A minibinder against a Bacteroidota SRPBCC family protein

A phenylalanine on a loop, with a glutamine beside it, was the landmark of this site. Around it lay further loops and a helix rich in small and hydrophobic residues. The target was an SRPBCC family protein from Bacteroidota, or possibly one domain of it, and the binder was a 63-residue miniprotein. Every structure here was computed and every outcome was a model's forecast of binding, with nothing measured.

The target sequence: MKSVITTMTINAPSDKVWGVIAKANGLEKWFSAIEKCELDGPAGPGAKRVCTTFQGNVLEETILAVDNDAMVFQYSIDRQDMLPTKDVLGTIHVTRLSDSETNVTWLANYNLLDQSMEQVVSSALDQLYQGGIKGIEDLINN

The starting binder: MYKEPEVNKRFMKLVVIFLNIIVKGNPDPKESQKFLDALDEVKDFMPPEQVKALKDYVKKHEQ

Predicted structure:
């Protein structure tokens, strides 16, 4: 089991940051590697999410948790063709730092299908998560 | 790296294109050019030696 932890402080109120994440859909508005994101039903445990990259990669996901009190969002990637990984669990934790600053931690847990790809996968996930968290800040602040 | 929304978008695009090359291996000239074009869109925000290394890698492994 491998893990990647990406943490950033962004200039946005935590309720707005959480509102973007907790919707579960709309990733194409802030996670710019994603061209299309479709959620089957209301955002909550058991909902299916299918995301497509601009390269045609497909990620089939299940929402596992949307905890509004803790500001914790959790999902699994059930099938994908972008990375040589399996058993992927994603967790996003939002923490209020002040009225205008928010800490966002994006954690991935996964197994590698190809052990030679360990550093490629960990570096790519960290870069994508940094870009995604920045994209949330940009969406909120224009 | 991610100060401007458009620059952030270009870097995320570059990452996904590079992953497709690495996972598939031996990119054809179209795939190589797609990567090189994406790299050119962000090269001014990267160390020149890193830009060169990425170009050399893709050309070395091109079909």
């Amino acid at each position: 089991m491998k893990s990647v932890i990406t943490t950033m402080t962004i200039n946005a109120p935590s309720d707005k940051v959480w509102g973007v994440i907790a919707k579960a859909n709309g990733l194409e508005k802030w996670f710019s590697a994603i061209e299309k994101c479709e959620l089957d039903g209301p955002a909550g445990p058991g909902a299916k999410r299918v995301c497509t990259t601009f390269q045609g990669n497909v990620l089939e996901e299940t929402i596992l948790a949307v905890d509004n009190d803790a500001m914790v969002f959790q999902y699994s990637i059930d099938r994908q063709d972008m990375l040589p990984t399996k058993d992927v669990l994603g967790t996003i934790h939002v923490t209020r730092l002040s009225d205008s600053e928010t800490n966002v931690t994006w954690l991935a847990n996964y197994n590698l299908l190809d052990q030679s790809m360990e550093q490629v996968v960990s570096s790519a996930l960290d870069q994508l998560y940094q870009g995604g968290i920045k994209g949330i800040e940009d969406l909120i602040n224009n | 790296m991610y100060k401007e929304p458009e620059v952030n978008k270009r870097f995320m695009k570059l990452v996904v294109i590079f992953l497709n090359i690495i996972v598939k291996g031996n990119p054809d000239p179209k795939e190589s050019q797609k990567f090189l074009d994406a790299l050119d869109e962000v090269k001014d925000f990267m160390p020149p030696e890193q830009v060169k290394a990425l170009k050399d890698y893709v050309k070395k492994h091109e079909q």

The binder's first helix made most of the contacts. Its Met12, Val15 and Leu19 faced the target helix, while Lys13, Val16 and Ile17 gathered around that phenylalanine, target Phe54. Each round tested one mutation against the best design so far, the parent sequence.

In round one, binder Val23 went to Met, and predicted affinity rose. Near the end of the first helix, valine had only grazed target Met82, Pro84 and Met117. Methionine settled against Met82, Leu83 and Pro84, and binder Leu19 also met Met82. The longer side chain probably bridged a gap to this hydrophobic loop. Met23 entered the parent sequence.

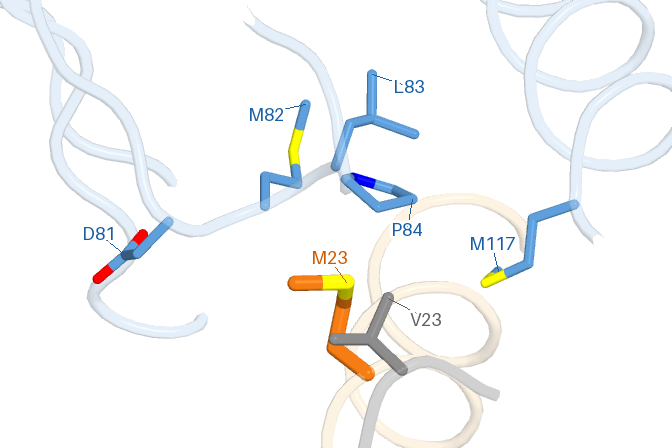
Val23 to Met near target Met82, Leu83 and Pro84, with the old side chain gray, the new one orange and target residues blue. Dashes in these pictures mark polar contacts in a single prediction; only those that persist from model to model count as bonds in the text.

Round two took Met23 to Lys, which was predicted to be deleterious. The model could no longer place the binder with confidence. Lysine has comparable reach, but its charge presumably suited that oily loop poorly.

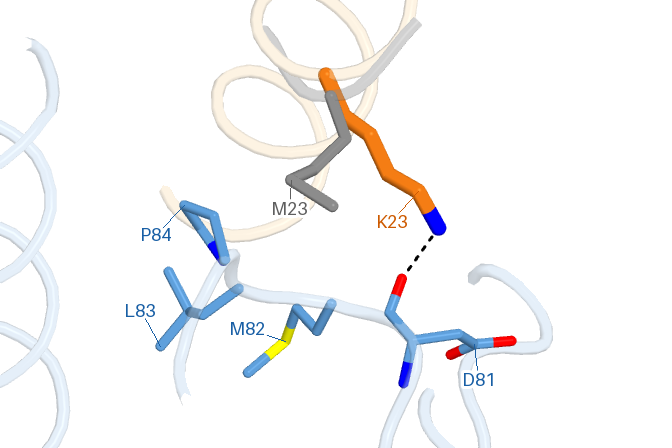
Met23 to Lys beside target Asp81, Met82, Leu83 and Pro84.

Lys34 to Ala, in the binder's second helix, was superior by the score. Lysine had hydrogen-bonded to target Gln55, whereas alanine made no lasting contact. Elsewhere, binder Met12 gained target Gly132 and binder Val16 gained target Ala33. Perhaps removing a long, flexible side chain let the first helix seat better. Ala34 was carried forward.

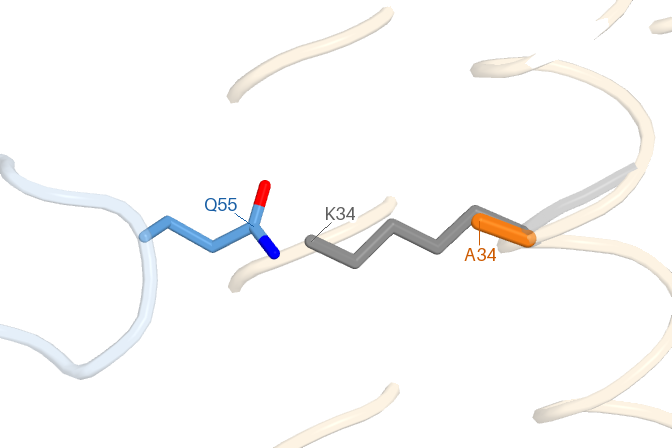
Lys34 to Ala near target Gln55.

With Tyr2 to Phe, in the binder's opening loop, predicted affinity fell. Tyrosine had brushed target Gln127 and Lys134, and phenylalanine brushed only Lys134. Binder Met1 gained target Gly131, but two hydrogen bonds vanished, from binder Lys3 to Lys134 and binder Asn8 to Gly131. The hydroxyl may have helped position this end of the chain.

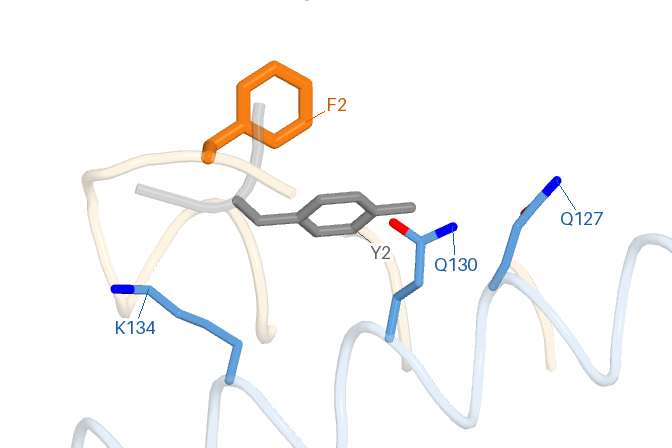
Tyr2 to Phe with target Gln127, Gln130 and Lys134.

Round five, Met23 to Asp, was predicted to be severely damaging, and no reliable binding arrangement emerged. A short, charged side chain was unlikely to replace methionine against the hydrophobic loop, and nearby target Asp81 may have repelled it.

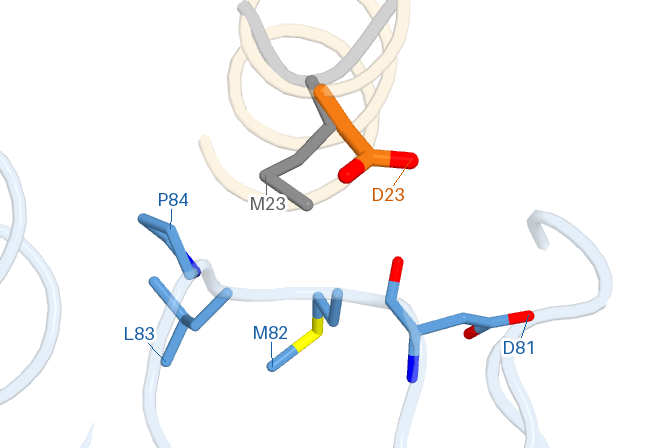
Met23 to Asp, overlaid on the parent's pose, beside target Asp81, Met82, Leu83 and Pro84.

Met23 to Ile was predicted to bind more weakly. Of methionine's three partners, isoleucine kept only Pro84. Binder Val16 and Leu19 both lost Met82, and Val16 also lost Ala33, while binder Met1 picked up target Met8 and Lys134. Like valine, this branched residue seemed too short to cover the loop.

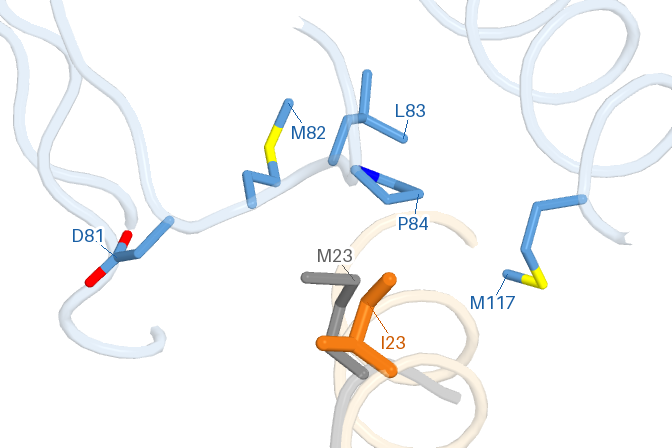
Met23 to Ile with target Asp81, Met82, Leu83, Pro84 and Met117.

Next came Asn20 to Leu, and predicted affinity fell sharply. In the first helix, asparagine had rested against target Gln55 and hydrogen-bonded to target Asn57. Leucine, similar in size, could offer no such side-chain bond, which may be why the modelled complex became uncertain.

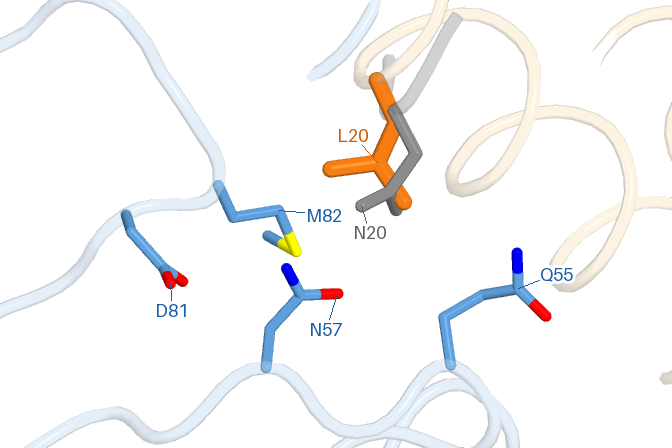
Asn20 to Leu among target Gln55, Asn57, Asp81 and Met82.

In round eight, Met23 to Leu was far inferior by the score. Leucine held Met82 and Pro84 but missed Leu83, while binder Leu19 lost Met82 and binder Val16 lost Ala33. The contacts did not explain why it fared worse than isoleucine. Taken together, the variants suggested that this position needed a long, unbranched, uncharged side chain.

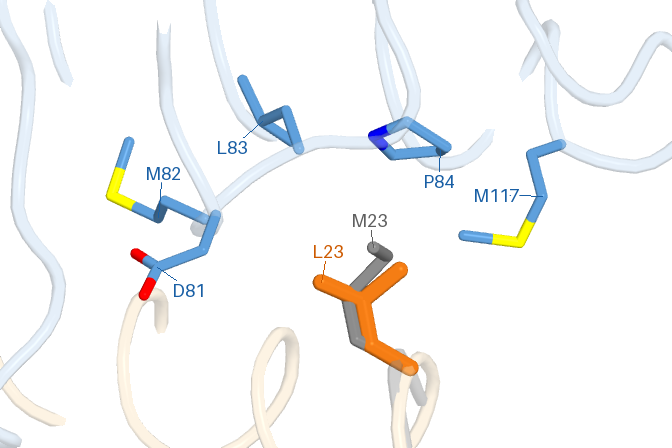
Met23 to Leu with target Asp81, Met82, Leu83, Pro84 and Met117.

Pro5 to Arg, at the start of the first helix, was predicted to be strongly deleterious. Both residues touched target Asp138, but arginine formed no salt bridge there. Binder Lys3 lost its backbone hydrogen bond to Lys134, and the Met12 contact with Gly132 and the Val16 contact with Ala33 went too. Proline's rigidity may have organized the helix start and adjoining loop.

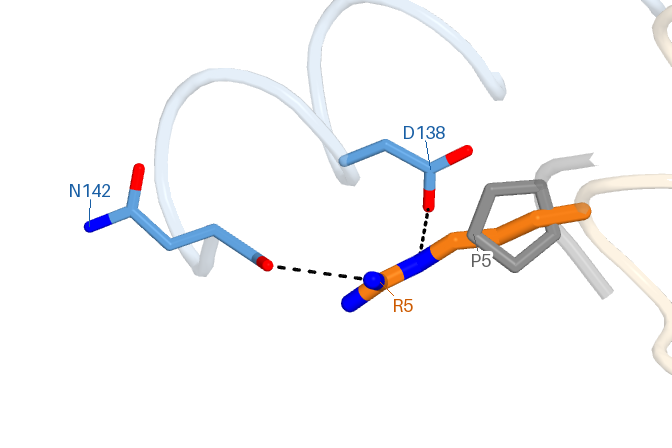
Pro5 to Arg near target Asp138 and Asn142.

Round ten changed Val15 to Met, and the variant was predicted to bind more tightly. Valine had touched Ala124, Gln127 and Leu128 on the target helix, while methionine kept only Ala124. However, binder Met12 gained Leu128 and binder Met1 gained Gly131 and Lys134, though Met12 lost Gly132 and binder Ile17 lost Gln55. The benefit may have come from this wider repacking. Met15 joined the parent sequence.

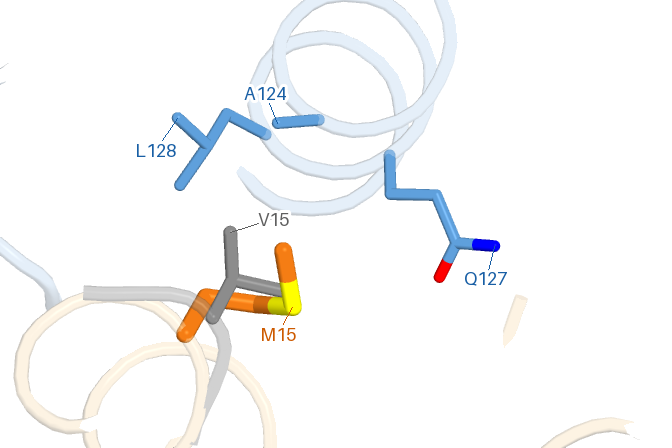
Val15 to Met against target Ala124, Gln127 and Leu128.

Ile17 to Leu brought a steep fall in predicted affinity. Isoleucine had leaned on target Phe54, and leucine touched Gln55 instead. Binder Met15 gained Gln127, but binder Phe11, Met12 and Phe18 lost target Gln127, Ser32 and Val120, respectively. Moving a single branch apparently gave up the aromatic contact and disturbed packing along the helix.

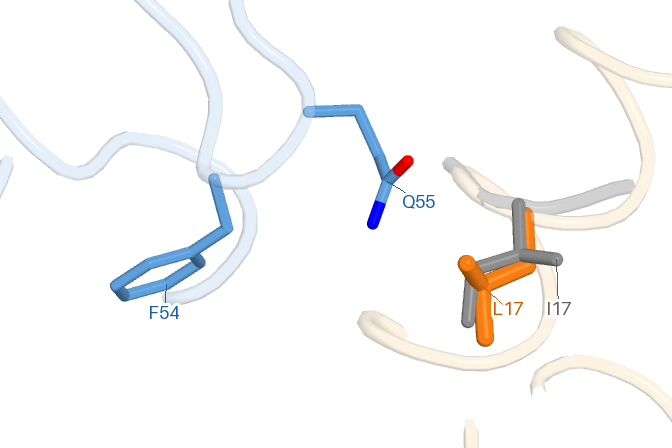
Ile17 to Leu beside target Phe54 and Gln55.

Met12 to Gln was inferior by the score. Methionine had nestled among target Phe31, Ser32, Leu128 and Gly131. Glutamine kept Ser32 and Leu128 and added Ala33, but left Phe31 and Gly131. Binder Asn20 also lost a hydrogen bond to Gln55, Met1 lost Gly131, and Ile22 lost Val120. A polar amide was probably a poor match for this largely nonpolar pocket.

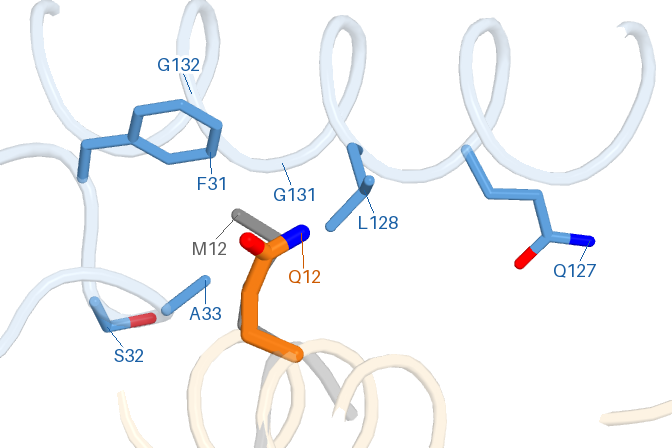
Met12 to Gln among target Phe31, Ser32, Ala33, Gln127, Leu128, Gly131 and Gly132.

In round thirteen, Lys13 to Val was predicted to be damaging. Lysine had lain against target Phe54, whereas valine only skimmed that residue and its neighbors. Binder Lys9 moved onto Phe54, but binder Val16 lost both Phe54 and Ala33, among other shifts. Lysine's long hydrocarbon stem likely covered the ring in a way valine could not.

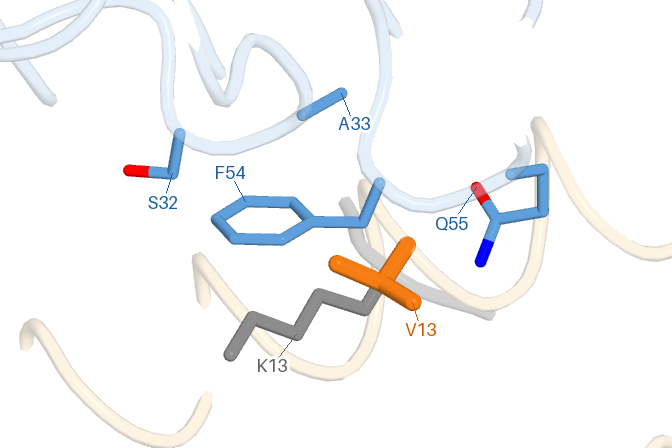
Lys13 to Val near target Ser32, Ala33, Phe54 and Gln55.

Met15 to Phe was predicted to bind much more weakly, with no trustworthy placement of the binder. The space over target Ala124 had accepted valine and flexible methionine, but was perhaps too tight for a rigid ring.

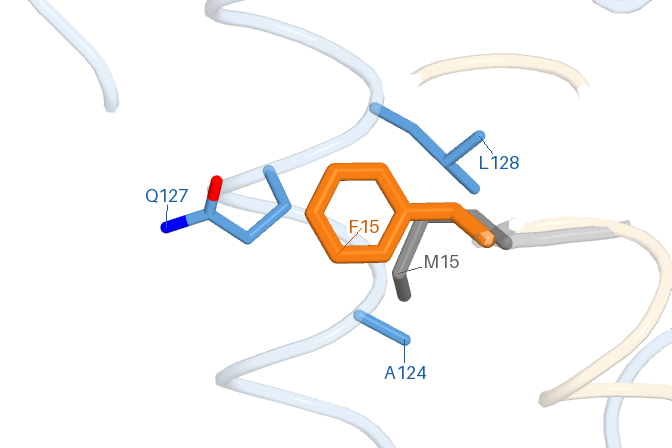
Met15 to Phe facing target Ala124, Gln127 and Leu128.

Glu49 to Asp, in the binder's third helix, was predicted to be neutral. Neither residue made a steady contact with the target, and the charge was unchanged. The parent sequence kept Glu49.

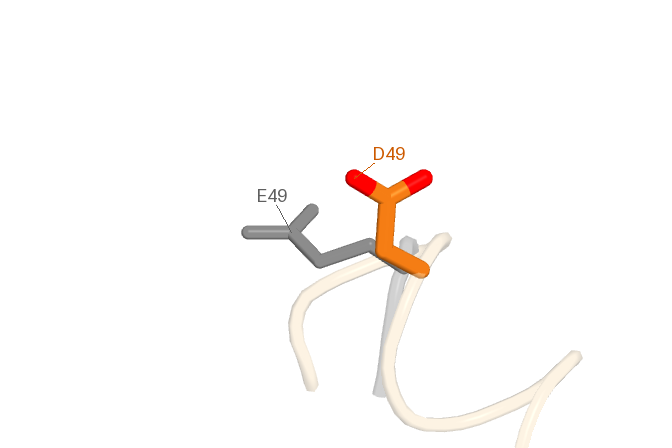
Glu49 to Asp, with no target residue close enough to be drawn.

With Lys9 to Leu, predicted affinity dropped heavily, and the model found no convincing complex. Lysine had touched target Ser32 from the first helix. Leucine may have suited that polar spot poorly, though one lost contact hardly explained so large an effect.

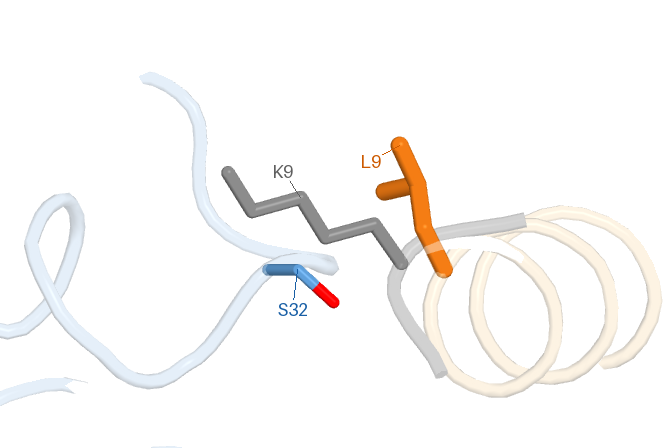
Lys9 to Leu near target Ser32.

The best design overall carried Val23 to Met, Lys34 to Ala and Val15 to Met. It was far superior to the starting binder by the score, and its interface was predicted with confidence.

The final binder: MYKEPEVNKRFMKLMVIFLNIIMKGNPDPKESQAFLDALDEVKDFMPPEQVKALKDYVKKHEQ

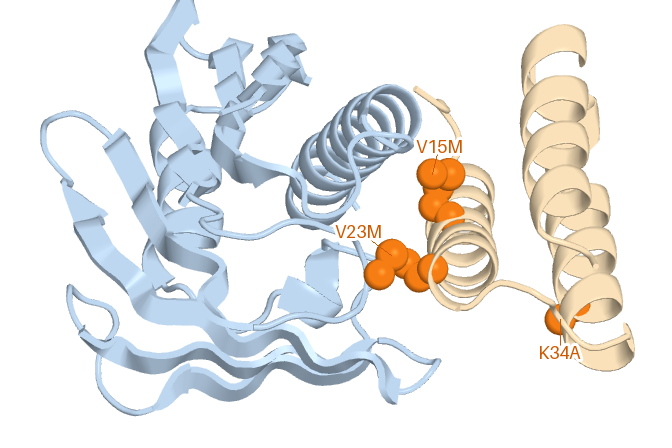
The whole final complex, with the target pale blue, the binder pale orange and side chains that differ from the start as orange spheres.

What the predictions favored for this target was one long helix with closely fitted hydrophobic side chains. Binder Met12 filled the pocket by target Phe31 and Leu128, Met15 lay over Ala124, and Met23 reached the loop from Met82 to Pro84. Binder Val16 and Leu19 packed between them, while Ile17 and the long Lys13 covered target Phe54. Polar anchors came from binder Asn20, bonding to target Gln55 and Asn57, and from binder Asn8 and Lys3, bonding to Gly131 and Lys134. The model also preferred to keep Tyr2, Pro5 and Lys9, and favored a small alanine at binder position 34.

The predictions argued against charge or branching at binder position 23, a polar amide at 12, an aromatic ring at 15, a short side chain at 13, and leucine at 9, 17 or 20. Hydrophobicity alone was not enough, and the modelled site favored the right reach and shape at each position, with its main hydrogen bonds intact.